Student: The target is an unannotated protein from Actinomycetota, possibly just one domain of it, and the design is a 65-residue minibinder.

Target: MFGKRKKAVNGASRLRGLAFFEGFSDAELDRVAELADDVEIEAGVLLIDQGRVGQECYVIESGEAEVFVGEEHLVTLGPGSMVGEMSLIDRRPRTATVVATTPMALLAFDTKAFQKLLTEMPKAEERVHTLLAARLKANLSDG

Starting binder: MSYISQFVKLASKAESVEDLLQIYEEFKKMLNIDYSGESDREKKITEKIMKTIFKRFLERKKAKQ

Predicted structure:
């Protein structure tokens, strides 16, 4: 376990500006905060380590991370992006490495919290589906 | 992997472009010296990742100078 963890507080005002949560109601954002932990990490931390099995995914609140598959840089992720969701959906080893290049604040969802998020919030499920489609498209174009 | 994490931690704290360049060159040298049983492929992957991250830090430093 990395970073300092706290139960997220007052989600509505804090989370509303993040692209992943666009269109969520205040009640939905408060529920998101109940499901997740706040995590703070330093630059250099590997959020996702390719080849390792992960049990969490994250929404970035602040900071930047770089995504690699093998030697290939795919994308820079910033606030409002979700990372690590594929391993929780299909339960296979991480297919990418994600490294923090600044200090970061994250919302962390373990498997149970992630499943509740998708079940209770259709907009969250829609956003995750959109991310999966975009990420599969990027992998196909790479290879 | 520990190379990438260590590099990022030091590079993120570099105060100048010159410091950043020195850190990057030092890590490249250490990667070449610490070649014991690792494949050339694994070494090349690590070098490429460090180079990409170095360029990101360089862009950030130039934007602030």
């Amino acid at each position: 376990m990395f970073g300092k963890r706290k139960k997220a507080v007052n989600g509505a005002s804090r989370l509303r500006g993040l692209a992943f949560f666009e269109g969520f109601s205040d009640a939905e954002l408060d529920r998101v905060a109940e499901l997740a932990d706040d995590v703070e990490i330093e630059a250099g931390v590997l959020l996702i380590d390719q080849g390792r099995v992960g049990q969490e995914c994250y929404v970035i609140e602040s900071g930047e991370a770089e995504v690699f598959v093998g030697e290939e840089h795919l994308v820079t992720l910033g606030p409002g992006s979700m990372v690590g969701e594929m391993s929780l959906i299909d339960r296979r080893p991480r297919t990418a490495t994600v490294v923090a290049t600044t200090p970061m604040a994250l919302l962390a969802f373990d498997t149970k919290a992630f499943q509740k998020l998708l079940t209770e919030m259709p907009k969250a499920e829609e956003r995750v589906h959109t991310l999966l489609a975009a990420r599969l498209k990027a992998n196909l174009s790479d290879g | 992997m520990s190379y990438i994490s260590q590099f990022v931690k030091l590079a993120s704290k570099a105060e100048s472009v010159e410091d950043l360049l020195q850190i990057y060159e030092e890590f490249k040298k250490m990667l070449n010296i610490d070649y014991s049983g690792e494949s050339d492929r694994e070494k090349k992957i690590t070098e490429k990742i460090m180079k990409t991250i170095f360029k990101r830090f360089l862009e950030r430093k130039k934007a602030k100078q």

What is the site like?

Tutor: It spans strands and loops, around target residues Glu42 to Leu46, Glu64 to Thr76 and Val99 to Thr102. The structures and effects here are all computed predictions, not measurements. Each candidate is compared with the parent sequence, the best design so far.

Student: Where is T52R, in the binder's third helix, predicted to land relative to the parent sequence?

Tutor: On par, so Thr52 stays. Neither the starting binder nor this candidate settles into a reliable pose, so there are no contacts to compare.

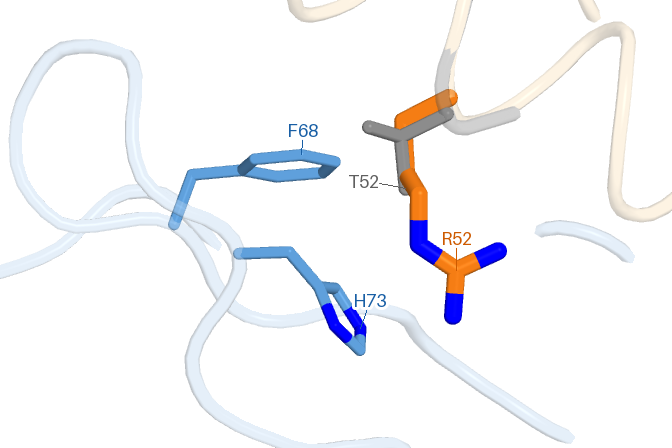
Binder mutation T52R near target Phe68 and His73, with the old side chain gray, the new one orange and target residues blue. Here and below, any dashes link polar atoms that lie close in one sampled model; the text counts only contacts that most of the models share.

Student: Is K44G, in the same helix, predicted to bind worse?

Tutor: No, it is equivalent, and Lys44 stays. Glycine removes a charge and tends to loosen helices, but the placement is uncertain either way.

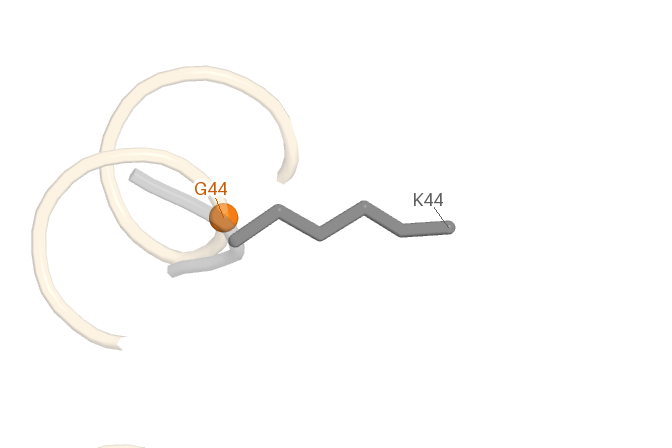
Binder mutation K44G, with no target residue close enough to draw.

Student: Tell me whether R56H, further along, gains or loses predicted affinity.

Tutor: It loses affinity in the prediction, so Arg56 stays. Histidine is shorter and mostly neutral, which might suit a glutamate-rich site less well, but no dependable pose supports that guess.

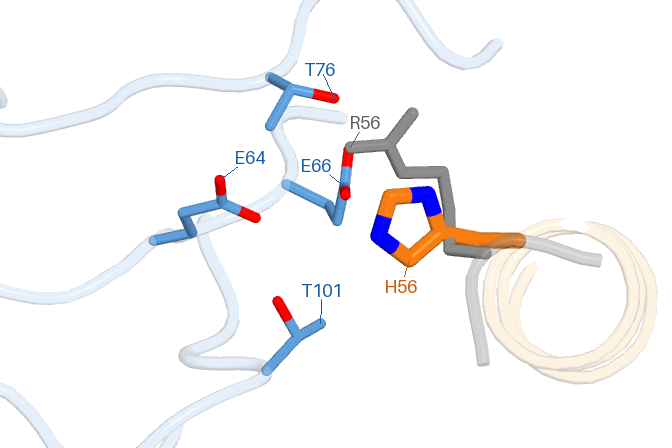
Binder mutation R56H near target Glu64, Glu66, Thr76 and Thr101.

Student: Assuming the F57Y candidate were built, would it beat the parent sequence?

Tutor: Most likely yes, by a large predicted margin, and it becomes the parent sequence. A well-defined pose appears, with binder Tyr57 resting against target Thr101 and hydrogen bonding to its backbone. Tyrosine adds only a hydroxyl to phenylalanine, so that bond plausibly fixes the helix in place.

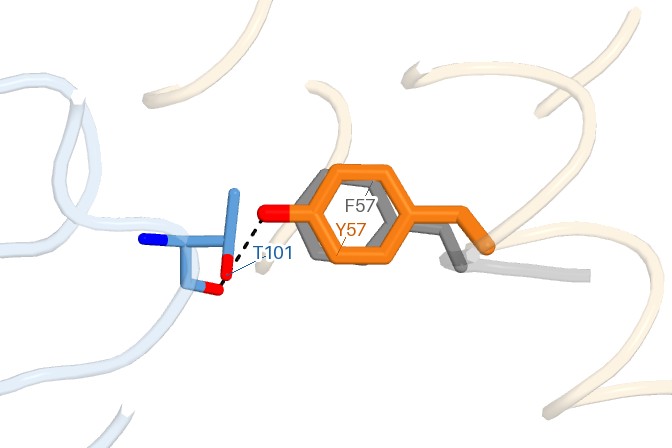
Binder mutation F57Y beside target Thr101.

Student: Where does the prediction put V8A, in the first helix?

Tutor: Far below the parent sequence. Binder Val8 nestles against target Ala43, Gly44, Val99 and Thr101, whereas alanine leaves the pose uncertain. Valine's branched side chain probably fills space that a lone methyl cannot.

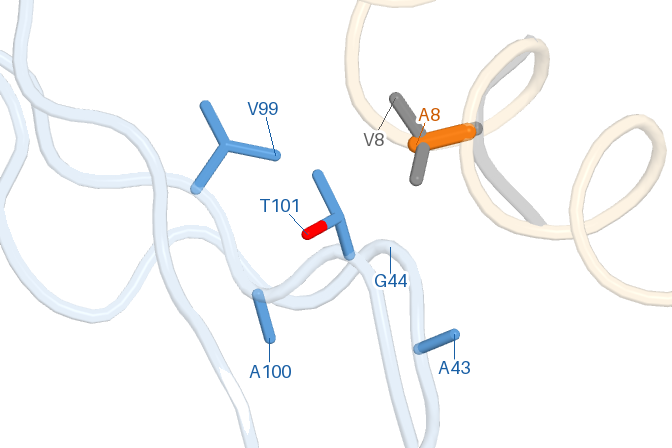
Binder mutation V8A among target Ala43, Gly44, Val99, Ala100 and Thr101.

Student: Back in the third helix, is I53P expected to bind worse?

Tutor: Yes, it is expected to be far worse. Binder Ile53 lies against target Phe68, and with proline no clear pose remains. Proline both removes hydrophobic bulk and disrupts helical hydrogen bonding, so either could be responsible.

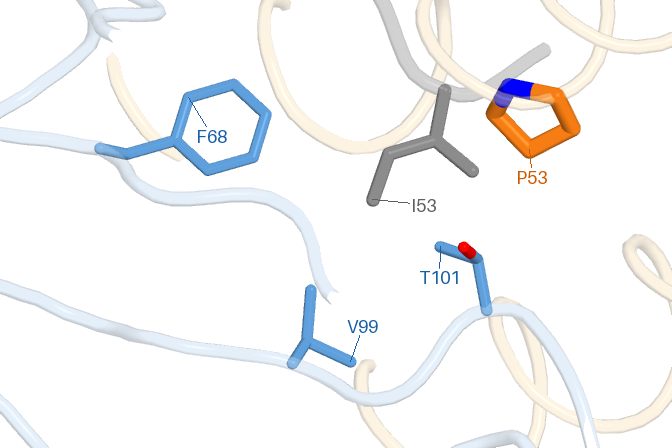
Binder mutation I53P, laid onto the parent sequence's pose, near target Phe68, Val99 and Thr101.

Student: Does K48M, also in that helix, gain or lose predicted affinity?

Tutor: It loses a great deal in the prediction. Binder Lys48 lies along target Glu71 and forms a salt bridge with it, while methionine keeps only the packing. Target Val99 also trades contact with binder Val8 for binder Ile4. The missing charge is a likely cause, perhaps along with that shift.

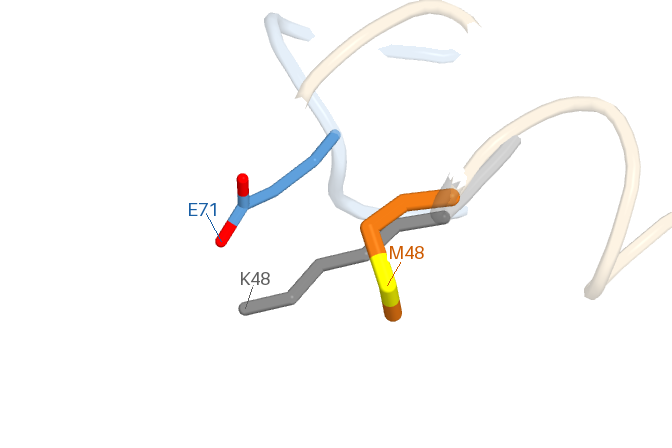
Binder mutation K48M beside target Glu71.

Student: If S2I were built, changing the binder's opening loop, would it come out ahead?

Tutor: Probably not; they are predicted to be even. Binder Ser2 only grazes target Leu46, and isoleucine finds no lasting contact, so the added hydrophobicity seems to go unused. Serine stays.

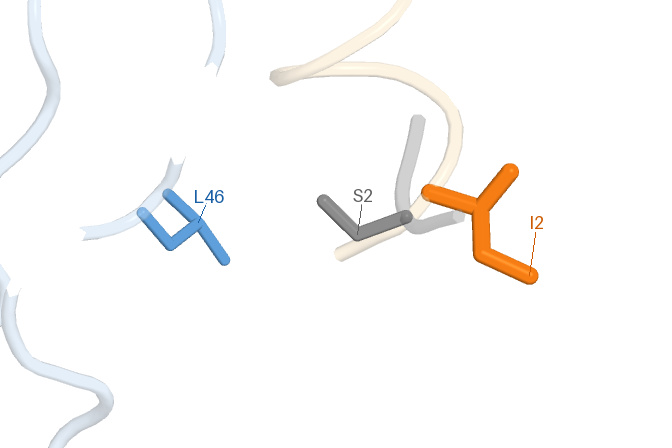
Binder mutation S2I near target Leu46.

Student: Where does R60H, late in the third helix, land in the prediction?

Tutor: Level with the parent sequence, which stays. Binder Arg60 forms salt bridges with target Glu64 and Glu66, and histidine holds no consistent contact. Those bridges appear dispensable, perhaps because water competes for the charges.

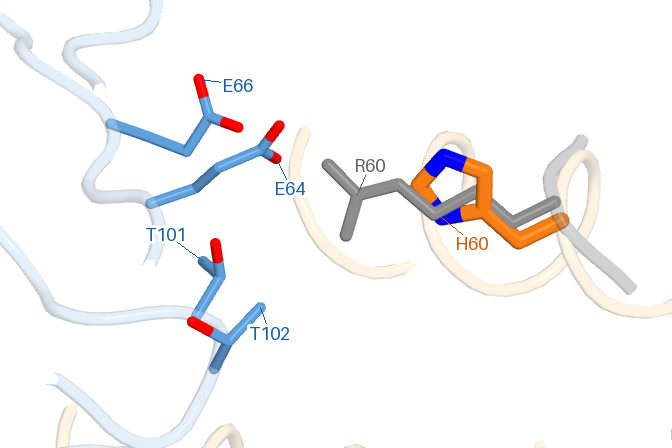
Binder mutation R60H near target Glu64, Glu66, Thr101 and Thr102.

Student: Is T52W predicted to be worse at binding the target?

Tutor: No, it is better, and it joins F57Y in the parent sequence. Binder Thr52 touches target Phe68 and His73; tryptophan keeps both and also reaches target Glu66. Its broad ring probably covers more of these strands. The earlier arginine here was judged without a settled pose, so it makes a poor comparison.

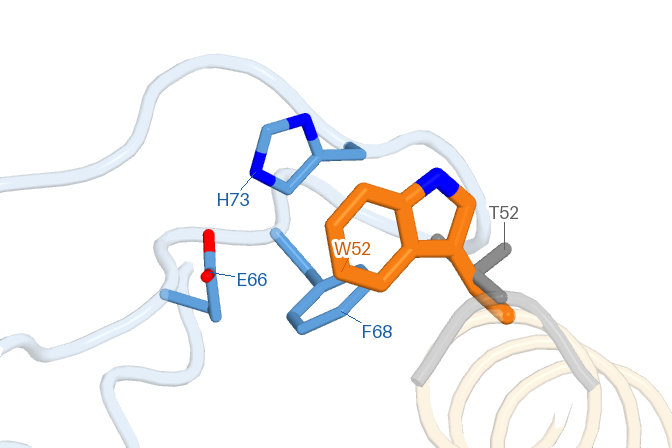
Binder mutation T52W against target Glu66, Phe68 and His73.

Student: Tell me whether K9R, in the first helix, gains or loses predicted affinity.

Tutor: Neither; predicted affinity is about unchanged, and lysine stays. Binder Lys9 makes a salt bridge with target Glu42, whereas arginine just brushes target Glu42, Ala43 and Gly44. Keeping a positive charge nearby may be enough, or the bridge may matter little.

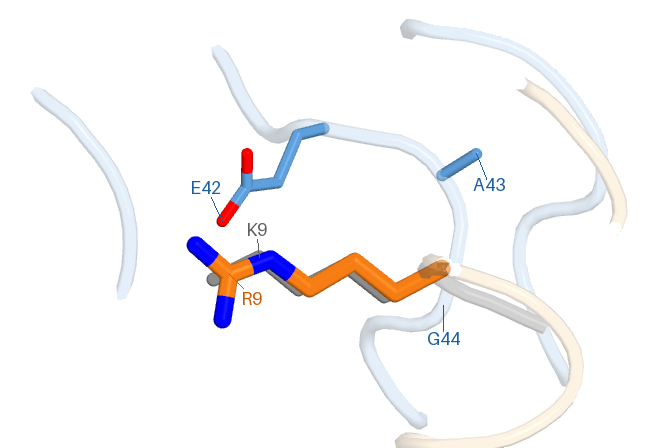
Binder mutation K9R near target Glu42, Ala43 and Gly44.

Student: Assuming I45Y were built, early in the third helix, would it beat the parent sequence?

Tutor: Probably not; it is predicted to fall short. Binder Ile45 sits against target Gly70 and Glu71, and tyrosine retains only the glutamate contact. The large ring may fit this loop less closely than a compact branched side chain.

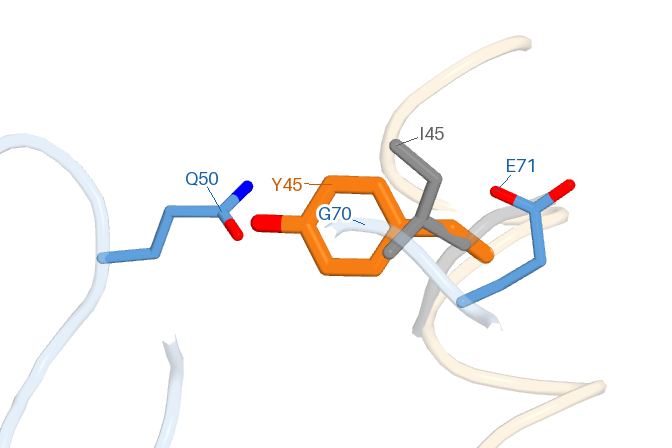
Binder mutation I45Y near target Gln50, Gly70 and Glu71.

Student: Where is S2H predicted to land?

Tutor: On par, so serine stays again. Where binder Ser2 skims target Leu46, histidine packs against it and hydrogen bonds to target Asp49. Extra contacts need not improve a prediction, possibly because a chain end is too mobile to profit from them.

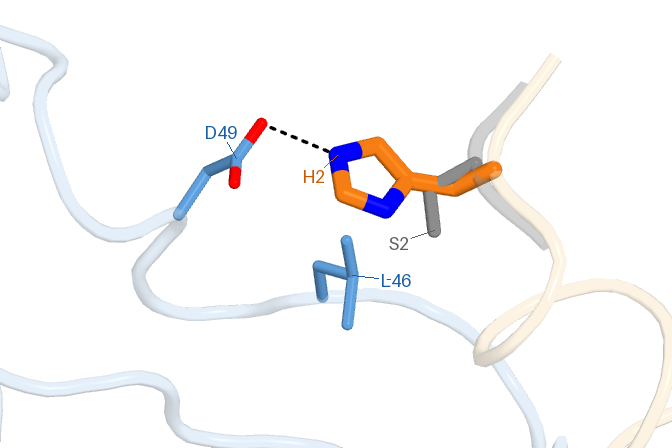
Binder mutation S2H beside target Leu46 and Asp49.

Student: Is W52G expected to bind worse than the parent sequence?

Tutor: Yes, far worse in the prediction. Binder Trp52 covers target Glu66, Phe68 and His73, and with glycine the pose becomes unreliable. Since even threonine supports a pose alongside Tyr57, the likely trouble is having no side chain at all, perhaps compounded by a floppier helix.

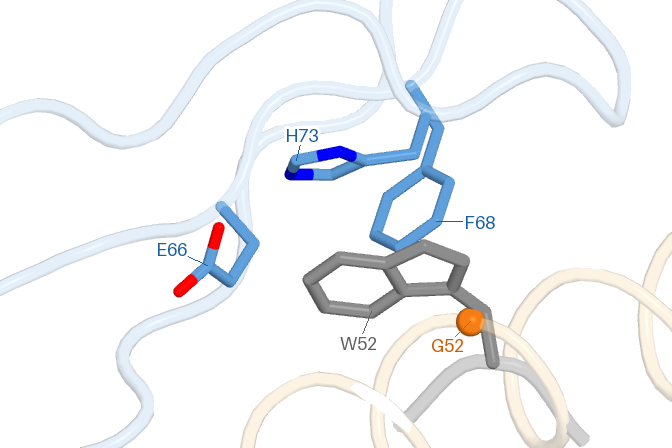
Binder mutation W52G near target Glu66, Phe68 and His73.

Student: Is K48L predicted to gain or lose affinity?

Tutor: It loses heavily in the prediction. Binder Lys48 lies against target Glu71, and leucine yields no trustworthy pose. Both uncharged replacements fare badly, suggesting that positive charge helps here. However, the current parent sequence shows no salt bridge at this position, so that bond alone cannot be the explanation.

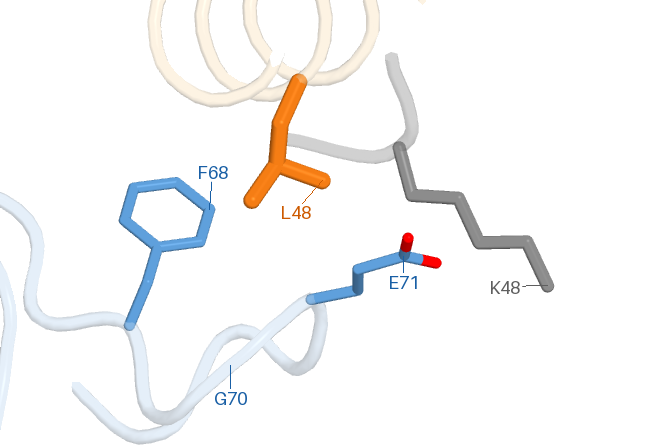
Binder mutation K48L near target Phe68, Gly70 and Glu71.

Student: Would R60K, if built, outdo the parent sequence?

Tutor: Probably not; the prediction has them even, and arginine stays. Lysine preserves binder Arg60's salt bridge with target Glu64, and binder Arg56 gains one to the same glutamate. With histidine also tolerated, position 60 looks permissive.

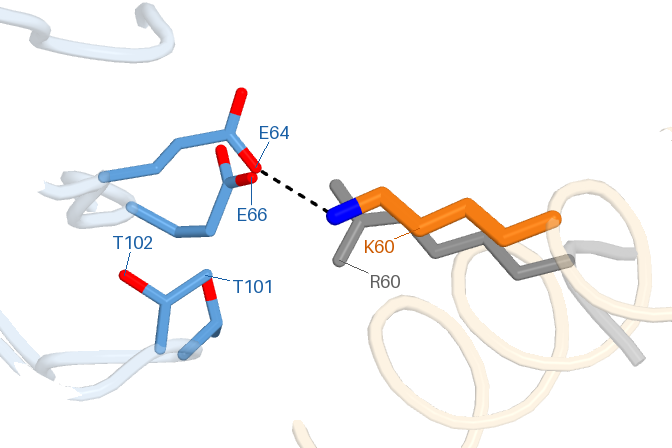
Binder mutation R60K near target Glu64, Glu66, Thr101 and Thr102.

Student: Where does the prediction place I49V, in the third helix?

Tutor: Far below the parent sequence. Binder Ile49 and the valine both touch target Phe68, so the contacts do not explain the drop. Valine is one carbon smaller, and a looser fit against the ring is only a guess.

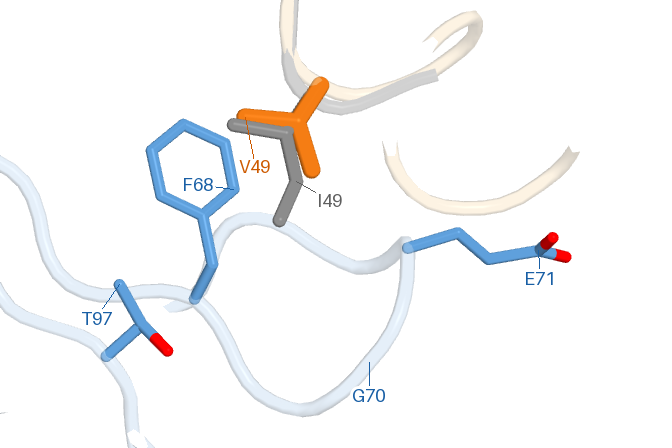
Binder mutation I49V near target Phe68, Gly70, Glu71 and Thr97.

Student: Is I45V, a helical turn earlier, predicted to bind worse?

Tutor: No, it is equivalent, and isoleucine stays. Valine keeps binder Ile45's contacts with target Gly70 and Glu71. Set beside the tyrosine result, this suggests that a compact branched shape matters more here than exact length.

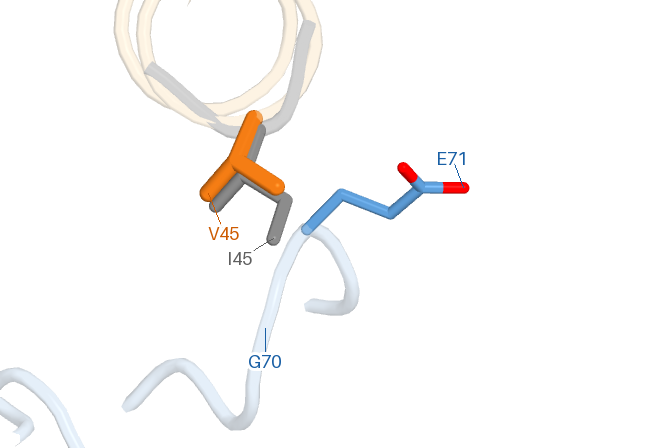
Binder mutation I45V against target Gly70 and Glu71.

Student: Tell me whether S12V, in the first helix, gains or loses predicted affinity.

Tutor: Neither; the prediction is about the same, so serine stays. Binder Ser12 lightly touches target Ala43 and Thr101, while valine packs against Ala43 alone. This small nonpolar contact seems to add little.

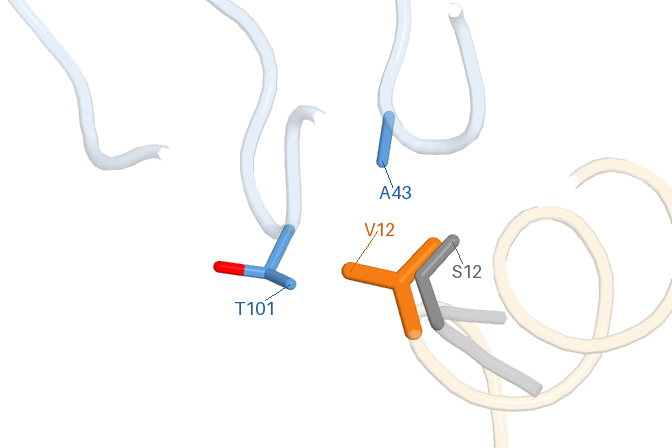
Binder mutation S12V near target Ala43 and Thr101.

Student: Which design is best overall?

Tutor: The one carrying F57Y and T52W. It is predicted to bind far better than the start, with a confidently modelled interface.

Final binder: MSYISQFVKLASKAESVEDLLQIYEEFKKMLNIDYSGESDREKKITEKIMKWIFKRYLERKKAKQ

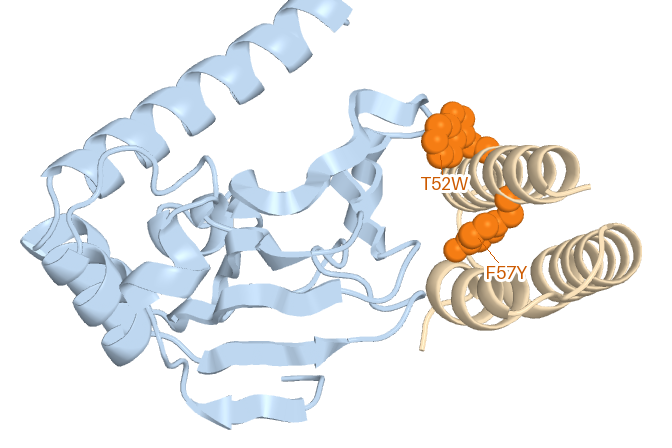
The final complex, with the target pale blue, the binder pale orange and the side chains changed from the start as orange spheres.

Student: So what does this target want from a binder?

Tutor: The predictions favor a third helix that surrounds target Phe68 with binder Ile49, Trp52 and Ile53, the tryptophan also covering target Glu66 and His73. They favor tyrosine at binder position 57, whose hydroxyl can reach the backbone of target Thr101. From the first helix, binder Val8 fits between target Ala43, Gly44, Val99 and Thr101, while binder Ser5, never varied, hydrogen bonds to the backbone of Gly44.

Beside target Gly70 and Glu71, they favor isoleucine or valine at binder position 45 and lysine at 48. Binder Arg56, which pairs with target Glu66 in the final model, looks worth keeping, though its only test lacks a reliable pose. Binder positions 2, 9, 12 and 60 tolerate the substitutions tried.

The predictions argue against shrinking binder Val8 or Ile49, putting glycine at 52 or proline at 53, placing tyrosine at 45, or swapping binder Lys48 for a nonpolar side chain.